# Mutating an antibody Fv against a Planococcaceae N-acetyltransferase

A tryptophan on a helix marks this site on an N-acetyltransferase from Planococcaceae, with acidic residues on neighboring loops and strands. Every binding effect and structure described here comes from a prediction model, not from a laboratory experiment.

Target sequence: MDLIHKPVITGQNLTLRPFKEDDLQAIKISLQDQEVIRLTGSSGEFDEEKVNQWYLTRNSQADRIDLAIVDHETQSVVGEVVVNELDFSSNSMNFRILIGQKGRNKGLGTEALSLITKYLFEEIKLDKITLSVFLFNPRALHLYKKAGFTEEYIERTELNHGEFADEVFMSLSIEQWKQSH

Starting Fv: VH: DVQLQESGPSLVKPSQTLSLTCSVTGDSFAYRSWSWIRKFPGNRLEYMGYVNDVGEAYYNPSLKSRISITRDTSKNQYYLDLNSVTTEDTATYYCANYLLDYWGQGTLVTVSA VL: DIVLTQSPATLSVTPGNSVSLSCRASQSIESDLHWYQQKSHESPRLLIKYARRSASGIPSRFRGRGRGTRFRLSINSVETEDFGMYFCQQRLMLPRTFGGGTKLEIK

Computed backbone of the complex, before any changes:
Amino acid sequence: MDLIHKPVITGQNLTLRPFKEDDLQAIKISLQDQEVIRLTGSSGEFDEEKVNQWYLTRNSQADRIDLAIVDHETQSVVGEVVVNELDFSSNSMNFRILIGQKGRNKGLGTEALSLITKYLFEEIKLDKITLSVFLFNPRALHLYKKAGFTEEYIERTELNHGEFADEVFMSLSIEQWKQSH
Amino acid sequence: DVQLQESGPSLVKPSQTLSLTCSVTGDSFAYRSWSWIRKFPGNRLEYMGYVNDVGEAYYNPSLKSRISITRDTSKNQYYLDLNSVTTEDTATYYCANYLLDYWGQGTLVTVSA
Amino acid sequence: DIVLTQSPATLSVTPGNSVSLSCRASQSIESDLHWYQQKSHESPRLLIKYARRSASGIPSRFRGRGRGTRFRLSINSVETEDFGMYFCQQRLMLPRTFGGGTKLEIK
């Protein structure tokens, strides 16, 4: 399947599209958002040049899909969807959704999840989608369970300098997805 | 089961173009991206680039002005051309799939006057 | 470019003992770290993908762990067939890069 050609997926309240250079300022603001840092377990450490290089090279990789979440109301980038960890043997990929402060509490996460899962199952034809979420993020955990994801296992993951948290690994098969669609 | 096999000259003179062919069997060549990697004396590996399913290529910036990767889907082959070689281009050249889970056997190319 | 630093450069071990090889990235690569074995006159062989997942047909004595910038490959009860070079590799950012390798040799 063709992962080189990155999609534009238009929903009712948002559009998922490839990143472009003009997005970098909004992305940098999101990466420094303290709630995002807490919920993702990131260090919060920021190197502007390395961040720029990372985003500018995302669209050239055939084993992942990285999309900006553009809020229709504001026409602003408010988050991202990342689809990674392509695995030919299980025909699966992992994904994550990150929504910064400007995009929270608008239902955009639910809509983005619905759009990307439909695309991955119907267009890319994956057999399984995986993700992980920290137990201390009950809102995201609830969102994924409601979407049909089931827990596979829990692993204790080191966050920063000796801090640990329980990370829940979940999956959704194409068969499970078809039962609700 | 994917099989990849490199072919081409084992000796190239400085300033010439190094040209290699990779033949692919056992998988759908047409819908995949394909890579070239080289290993220098001293065990240093360098990712050179890839060509995608529609013939678009990515090149390592260290090689950008000298490298070309192309494909011929009708022959299930893809190619490496490296221009203006020097003795520093002496290496074992490997073809591989995009995820680097299948590799060819490698072919040693020596650049020598 | 993301620099992957492997240590030690050479590791001598008696068969039956266990070892751990290190790979450090110059910036976070999440879990996009892959391990290869290369024996003399052979092509690289994928052992571990995405930091912790075994490739097809790889013995369970090979285990990967790590996230972010620090990764390890463990080999429980090293067998004589395990001696050779080990490389880490990242695919998160272009250009893809390899570590300098660790040579595993008989003590």
């Amino acid at each position: 399947m063709d992962l080189i050609h990155k999609p534009v997926i238009t929903g009712q309240n948002l559009t998922l599209r490839p990143f472009k250079e003009d997005d970098l300022q909004a992305i940098k603001i999101s990466l420094q958002d303290q709630e995002v840092i807490r919920l993702t377990g990131s260090s919060g450490e920021f190197d502007e040049e390395k961040v720029n290089q990372w985003y500018l090279t995302r669209n050239s990789q055939a084993d992942r899909i990285d999309l900006a979440i553009v809020d229709h109301e504001t026409q602003s980038v408010v988050g991202e969807v990342v689809v990674n960890e392509l695995d030919f043997s299980s025909n699966s990929m992992n994904f994550r959704i990150l929504i910064g402060q400007k995009g929270r509490n608008k239902g955009l996460g639910t809509e983005a999840l619905s759009l990307i899962t439909k695309y991955l199952f119907e267009e890319i034809k994956l057999d399984k989608i995986t993700l992980s979420v920290f137990l201390f993020n009950p809102r995201a955990l609830h969102l994924y369970k409601k979407a049909g994801f089931t827990e596979e296992y829990i692993e204790r993951t080191e966050l920063n300098h000796g801090e640990f948290a329980d990370e829940v690994f979940m999956s959704l098969s194409i068969e499970q997805w078809k039962q609700s669609h | 089961d994917v099989q990849l096999q490199e072919s081409g000259p084992s000796l190239v003179k400085p300033s010439q173009t190094l040209s290699l062919t990779c033949s692919v069997t056992g998988d759908s060549f047409a819908y995949r991206s394909w890579s070239w990697i080289r290993k220098f004396p001293g065990n240093r590996l360098e990712y050179m680039g890839y060509v995608n399913d529609v013939g678009e290529a990515y090149y390592n910036p260290s090689l950008k002005s000298r490298i070309s990767i192309t494909r011929d889907t009708s022959k299930n082959q893809y190619y490496l051309d490296l221009n203006s070689v020097t003795t520093e281009d002496t290496a074992t050249y490997y073809c591989a799939n995009y995820l680097l889970d299948y590799w060819g056997q490698g072919t040693l190319v020596t650049v020598s006057a | 470019d993301i620099v992957l630093t492997q240590s030690p450069a050479t590791l001598s071990v008696t068969p039956g003992n266990s070892v751990s090889l290190s790979c450090r990235a110059s910036q976070s690569i999440e879990s996009d770290l892959h391990w290869y074995q290369q024996k003399s006159h052979e092509s690289p062989r994928l052992l571990i993908k995405y930091a912790r997942r075994s490739a097809s047909g790889i013995p369970s004595r090979f285990r990967g762990r790590g996230r972010g910038t620090r990764f390890r490959l463990s080999i429980n009860s090293v067998e004589t067939e395990d001696f050779g070079m080990y490389f880490c590799q990242q695919r998160l950012m272009l250009p893809r890069t390899f570590g300098g390798g660790t040579k595993l040799e008989i003590k």

H: and L: mark the binder's heavy and light chains, each numbered sequentially; unprefixed residues belong to the target. Each mutant is compared with the parent, the best design so far.

## L:p.Arg52Leu

Should we expect L:p.Arg52Leu to boost binding?

Prediction: No, expect a steep decline.

L:Arg52 in CDR-L2 only grazes Glu155 and Phe169, yet the leucine mutant has no reliable pose. Such faint contacts hardly explain this, though positive charge may help near an acidic surface. The parent stays.

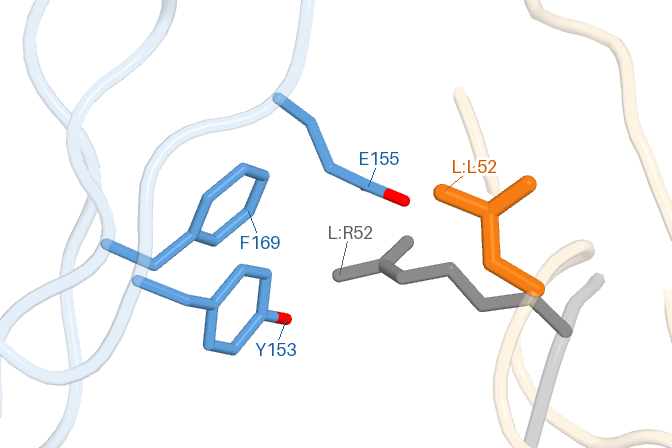
L:p.Arg52Leu near Tyr153, Glu155 and Phe169, with the old side chain gray, the new one orange and target residues blue. The close-ups each come from a single predicted structure, whose polar contacts are dashed; the text goes by what most predictions agree on, which may be fewer bonds.

## H:p.Tyr98Lys and L:p.Asp32Gly

Does this mutant represent an improvement in binding?

Prediction: No, a large regression.

H:Tyr98 in CDR-H3 rests against Ala62 and Asp63 and hydrogen-bonds to the Ala62 backbone; L:Asp32 in CDR-L1 brushes Arg64. The mutant cannot be placed confidently. Losing the ring is a plausible cause, but either mutation could contribute. Neither is kept.

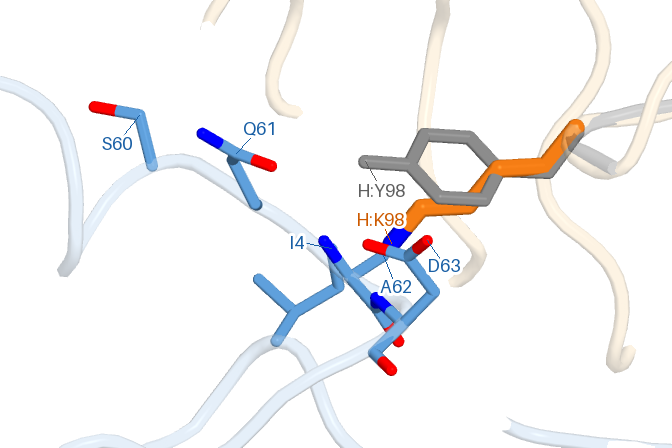
H:p.Tyr98Lys, laid onto the parent's pose, near Ala62 and Asp63.

## L:p.Tyr50Asn

If L:p.Tyr50Asn were adopted, would it be worth keeping?

Prediction: No, binding declines with it.

L:Tyr50 in CDR-L2 lies against Glu85 and Leu86 and hydrogen-bonds to the Leu86 backbone. Asparagine retains only the Glu85 contact, and H:Asn52 loses Ile4. The amide may sit poorly here, with too little bonding to repay shedding its water. The parent stays.

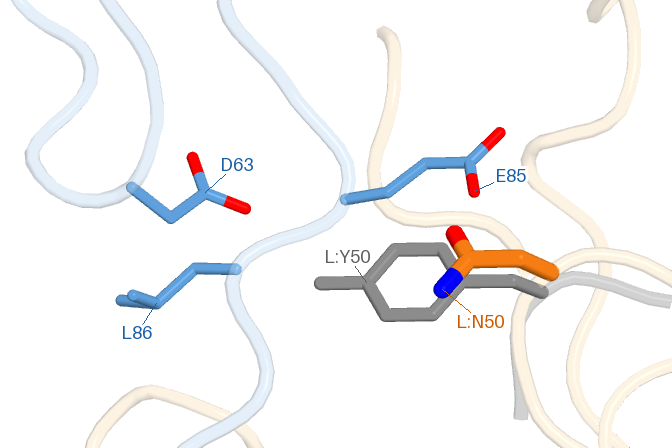
L:p.Tyr50Asn beside Asp63, Glu85 and Leu86.

## L:p.Gln27Glu and L:p.Met93His

Judge this mutant: does binding drop?

Prediction: No, it holds about steady.

In CDR-L1, L:Glu27 keeps glutamine's packing against Lys50 and adds a salt bridge. In CDR-L3, L:His93 keeps methionine's contact with Trp54 but loses Gln53. Elsewhere, L:Arg91 pairs with Asp63 and L:Lys49 packs against Asp87. Gains and losses may cancel, and neither mutation is carried forward.

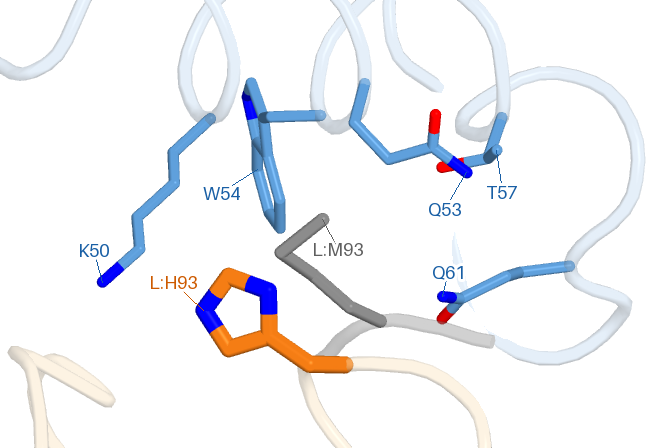
L:p.Met93His near Lys50, Gln53 and Trp54.

## H:p.Tyr98Phe and L:p.Tyr50Pro

Would one anticipate this mutant binding less well than the parent?

Prediction: Yes, much weaker binding is anticipated.

Phenylalanine keeps the H:Tyr98 ring beside Ala62 and Asp63 but lacks its hydrogen-bonding hydroxyl. Proline, replacing the tyrosine at Glu85 and Leu86, may distort CDR-L2. With no dependable pose and both mutations present, the hydroxyl's value remains unknown. Both are dropped.

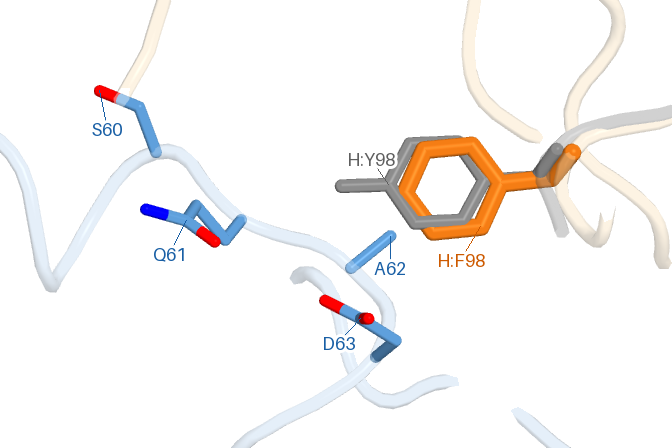
H:p.Tyr98Phe, overlaid on the parent's pose, near Ala62 and Asp63.

## H:p.Tyr98Thr and L:p.Tyr50Gln

Were the binder to carry both mutations, how would it fare?

Prediction: Likely far worse than the parent.

Threonine offers a hydroxyl, but on a side chain probably too short to reach Ala62 as tyrosine does. Glutamine puts a flexible amide where a ring meets Glu85 and Leu86. No convincing complex emerges, their effects cannot be separated, and the parent stays.

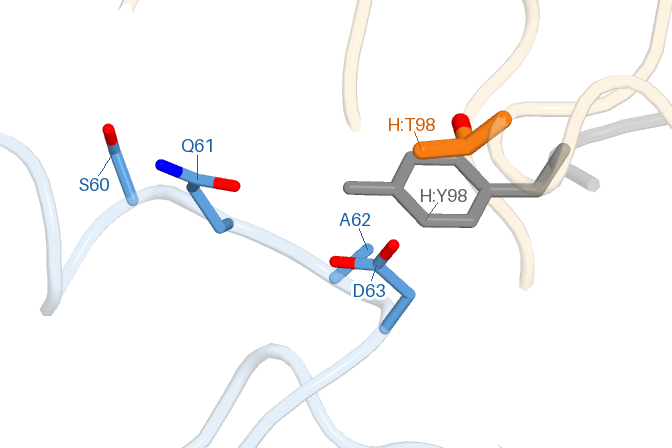
H:p.Tyr98Thr near Ser60, Gln61, Ala62 and Asp63.

## H:p.Tyr98Ala

Should we expect H:p.Tyr98Ala to boost binding?

Prediction: No, expect a sharp decline.

Alanine removes both ring and hydroxyl from beside Ala62 and Asp63, and the pose becomes uncertain. This mutation stands alone, so it suggests that H:Tyr98 anchors CDR-H3 on this target loop. Tyrosine stays.

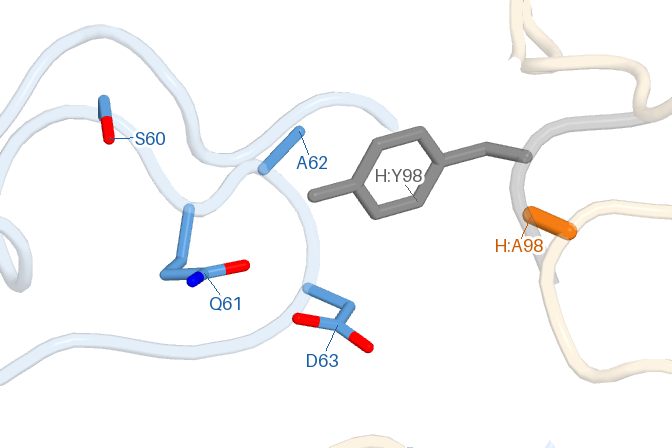
H:p.Tyr98Ala facing Ala62 and Asp63.

## L:p.Met93Val

Does L:p.Met93Val represent an improvement in binding?

Prediction: No, a severe regression.

L:Met93 lies against Gln53 and Trp54 on the target helix; with valine, no trustworthy pose is found. Histidine is tolerated in a double mutant, so valine's short reach or early branching is a likelier problem than the missing sulfur. Methionine stays.

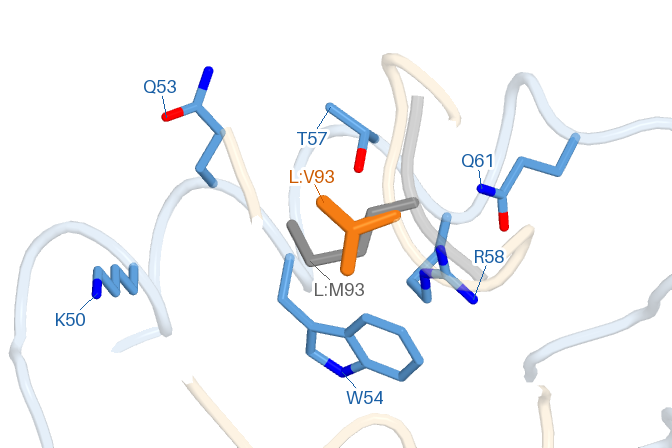
L:p.Met93Val near Gln53, Trp54 and Thr57.

## H:p.Val54Thr and L:p.Met93Phe

If these mutations were adopted, would they be worth keeping?

Prediction: Not especially; binding barely changes.

H:Val54 in CDR-H2 skims His5, and threonine makes no consistent contact. L:Phe93, like histidine, gives up Gln53 but holds Trp54, suggesting that reaching the indole matters most here. The parent stays.

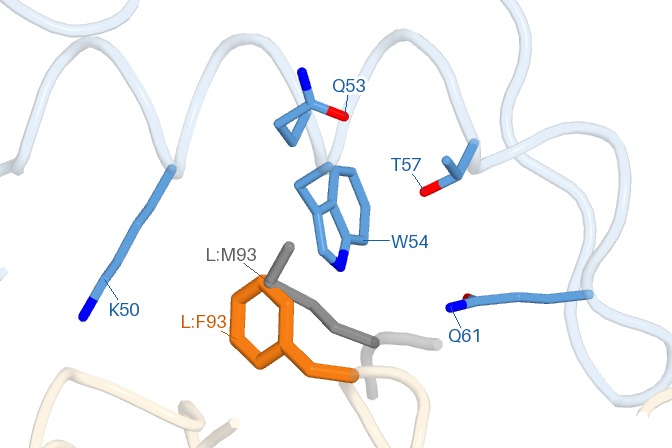
L:p.Met93Phe near Gln53 and Trp54.

## H:p.Tyr31His and L:p.Arg52Met

Judge this mutant: does binding drop?

Prediction: Yes, it drops steeply.

H:Tyr31 in CDR-H1 only brushes Met1, as L:Arg52 does Glu155 and Phe169, yet the mutant has no reliable pose. Methionine offers length without charge, so the result echoes the leucine mutant, although the histidine may contribute. Neither is kept.

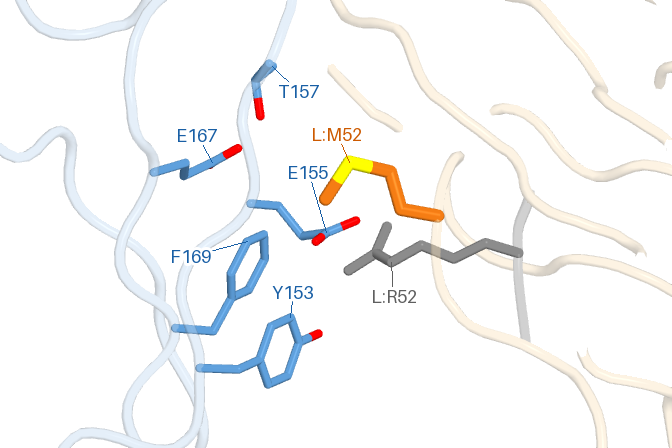
L:p.Arg52Met near Glu155, Glu167 and Phe169.

## L:p.Ser31Arg

Would one anticipate L:p.Ser31Arg binding less well than the parent?

Prediction: No, much better binding is anticipated.

L:Ser31 in CDR-L1 scarcely reaches Glu85. Arginine forms salt bridges with both Glu85 and Glu167, and its long, positive side chain probably explains the gain. Elsewhere, H:Ser33 hydrogen-bonds to Asp2, L:Lys49 packs against Asp87 and L:Arg67 against Thr157, while H:Asn52 loses its packing on Ile4. This mutant becomes the parent.

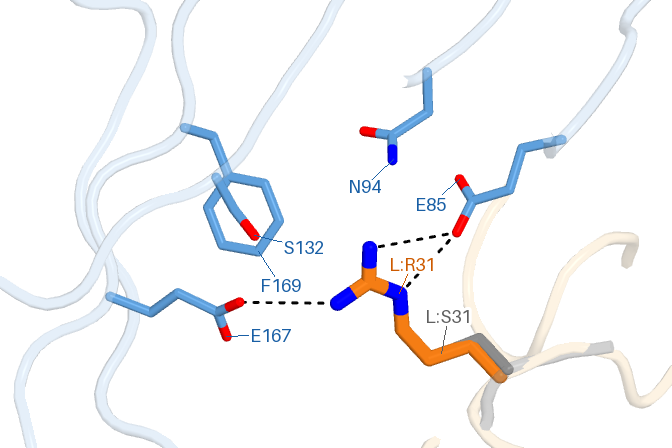
L:p.Ser31Arg with Glu85, Glu167 and Phe169.

## L:p.Arg31Phe and L:p.Arg53Gln

Were the binder to carry both mutations, how would it fare?

Prediction: Likely far worse than the parent.

L:Arg31 pairs with Glu85 and Glu167, and L:Arg53 in CDR-L2 with Glu85 and Asp87. Neutral replacements cannot make these salt bridges, and the mutant is not placed confidently. The acidic patch seems to need positive partners, though each arginine's share is unresolved. Both arginines stay.

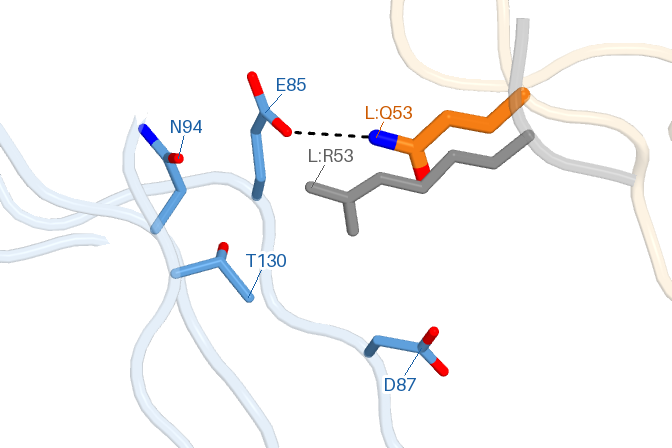
L:p.Arg53Gln near Glu85 and Asp87.

## L:p.Tyr50Arg

Should we expect L:p.Tyr50Arg to boost binding?

Prediction: No, expect a large decline.

Arginine replaces the ring lying against Glu85 and Leu86, and no dependable pose results. Glu85 already pairs with L:Arg31 and L:Arg53, so another bulky cation may crowd or repel them. The parent stays.

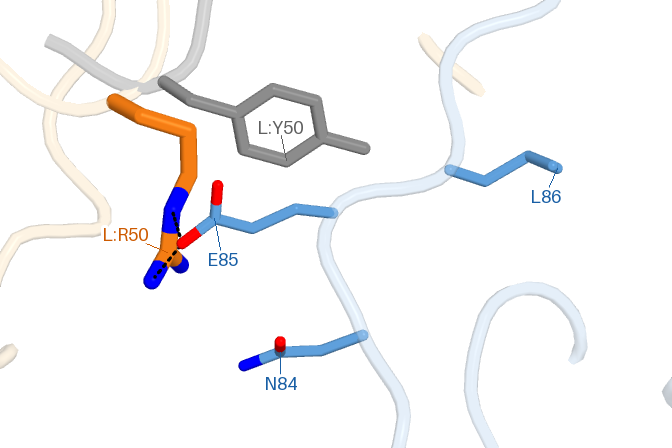
L:p.Tyr50Arg beside Asn84, Glu85 and Leu86.

## H:p.Ser33Asp

Does H:p.Ser33Asp represent an improvement in binding?

Prediction: No, binding is neither clearly better nor worse.

In CDR-H1, serine's hydrogen bond to Asp2 gives way to glancing contacts with Ile4 and Ala62. An unfavorable approach between H:Asp53 and Asp2 also disappears, perhaps offsetting the loss. The parent stays.

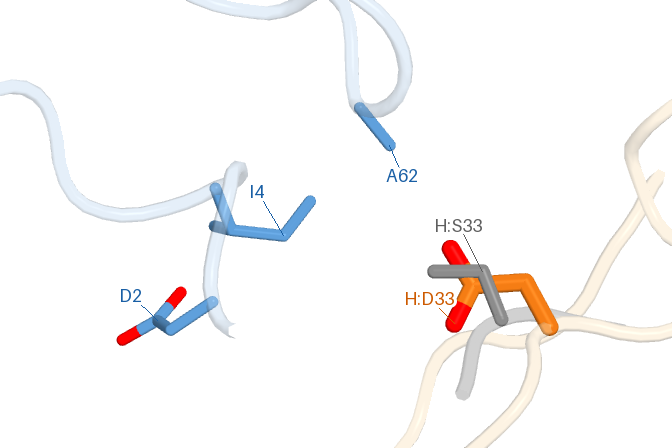
H:p.Ser33Asp near Asp2, Ile4 and Ala62.

## L:p.Glu30Asp

If L:p.Glu30Asp were adopted, would it be worth keeping?

Prediction: No, binding declines with it.

Aspartate preserves this CDR-L1 position's salt bridge to Arg96. New pairs join L:Asp32 to Arg64 and L:Arg96 to Asp63, but L:Lys49 and L:Arg67 lose their packing on Asp87 and Thr157. The shorter side chain may shift the Fv into a poorer fit despite the added bridges. Glutamate stays.

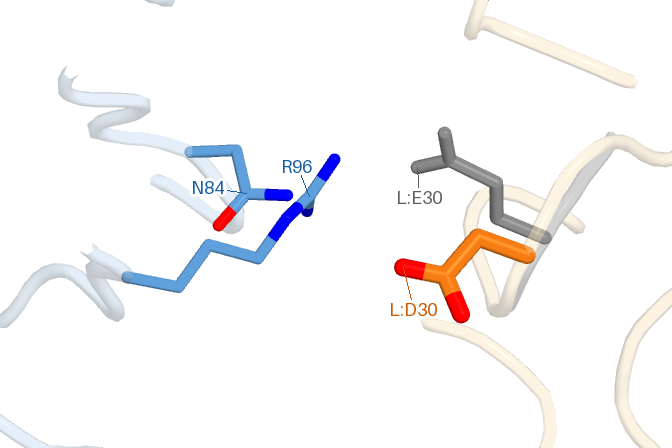
L:p.Glu30Asp near Asn84 and Arg96.

## H:p.Asn52Ser and L:p.Leu92Asp

Judge this mutant: does binding drop?

Prediction: No, it climbs.

In CDR-L3, L:Leu92 packs against Trp54 and bonds through its backbone to Gln61. Aspartate hydrogen-bonds to Trp54, pairs with Arg64, and makes backbone hydrogen bonds with both Arg58 and Gln61. In CDR-H2, H:Asn52 grazes Asp2 and Ile4, and serine only Ile4. H:Tyr31 gains packing on Phe88 and L:Met93 on Gln53, while H:Ser33 loses its bond to Asp2.

The carboxylate seems well matched to an indole NH and a nearby arginine, but neither mutation is tested alone. Both enter the new parent.

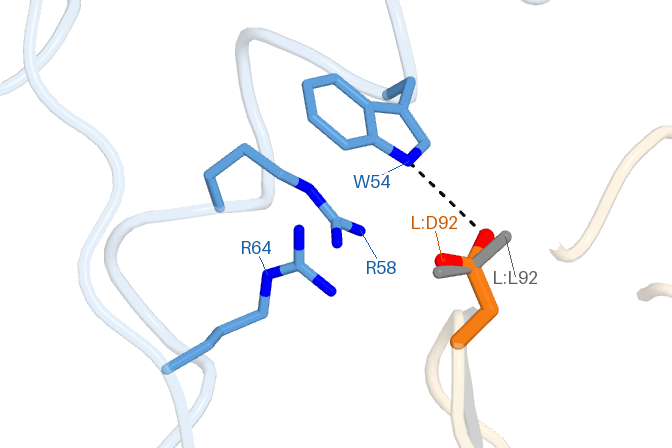
L:p.Leu92Asp with Trp54, Arg58 and Arg64.

## H:p.Ser33Ala and L:p.Tyr50Gly

Would one anticipate this mutant binding less well than the parent?

Prediction: No, better binding is anticipated.

Neither H:Ser33 nor its alanine replacement makes a stable contact. L:Gly50 surrenders tyrosine's packing and Leu86 hydrogen bond, merely brushing Glu85. Elsewhere, H:Ala30 meets Met1, H:Glu56 meets Ile4, and H:Tyr98 moves its backbone-directed bond from Ala62 to Asp63. L:Arg91 loses its bridge to Asp63, while L:Asp32 no longer sits unfavorably close to that acid.

Glycine may let the Fv settle differently, without the polar group, bulk or rigidity of the other replacements. However, the parent differs from theirs, and the alanine may contribute. Both mutations are kept.

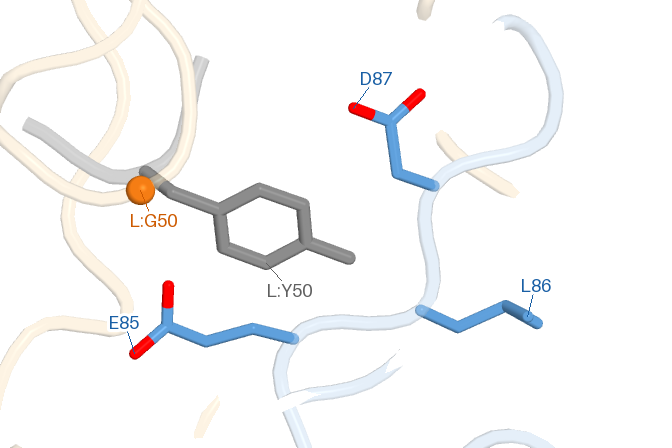
L:p.Tyr50Gly beside Glu85, Leu86 and Asp87.

## The resulting design

The best design carries H:p.Ser33Ala, H:p.Asn52Ser, L:p.Ser31Arg, L:p.Tyr50Gly and L:p.Leu92Asp. It is predicted to bind far better than the starting Fv, with a confidently modelled interface.

Final Fv: VH: DVQLQESGPSLVKPSQTLSLTCSVTGDSFAYRAWSWIRKFPGNRLEYMGYVSDVGEAYYNPSLKSRISITRDTSKNQYYLDLNSVTTEDTATYYCANYLLDYWGQGTLVTVSA VL: DIVLTQSPATLSVTPGNSVSLSCRASQSIERDLHWYQQKSHESPRLLIKGARRSASGIPSRFRGRGRGTRFRLSINSVETEDFGMYFCQQRDMLPRTFGGGTKLEIK

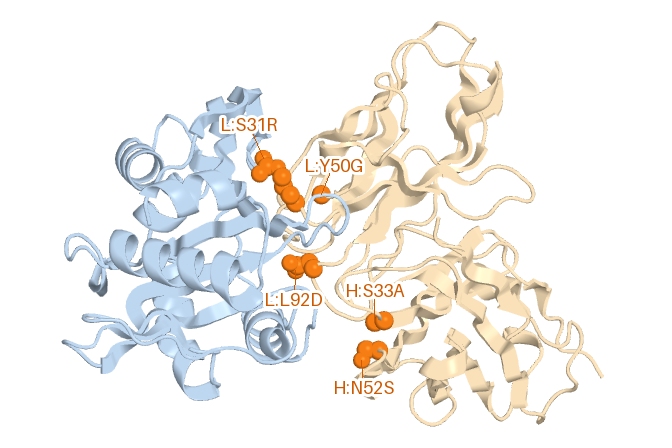
The final complex, with the target pale blue, the binder pale orange and side chains that differ from the start as orange spheres.

## What this target wants

The predictions favor well-placed positive side chains along the acidic surface. In the final model, L:Arg31 pairs with Glu167, L:Arg53 with Glu85 and Asp87, and L:Lys49 with Asp87. L:Arg52 hydrogen-bonds to Tyr153 and packs against Phe169. The target's arginines call for acids: L:Glu30, with its full reach, at Arg96, and L:Asp92, introduced alongside H:Ser52, at Arg64 and Trp54.

They also favor H:Tyr98 on Ala62 and Asp63, and methionine or a ring at L:93 against Trp54. H:Leu99, never mutated, supplies hydrophobic packing on Leu86 and Phe88. At L:50, glycine is favored in the company of H:Ala33.

The predictions argue against asparagine or arginine at L:50, valine at L:93, shortening L:Glu30, trimming H:Tyr98, and swapping L:Arg52 for a hydrophobic residue, however slight its starting contacts look.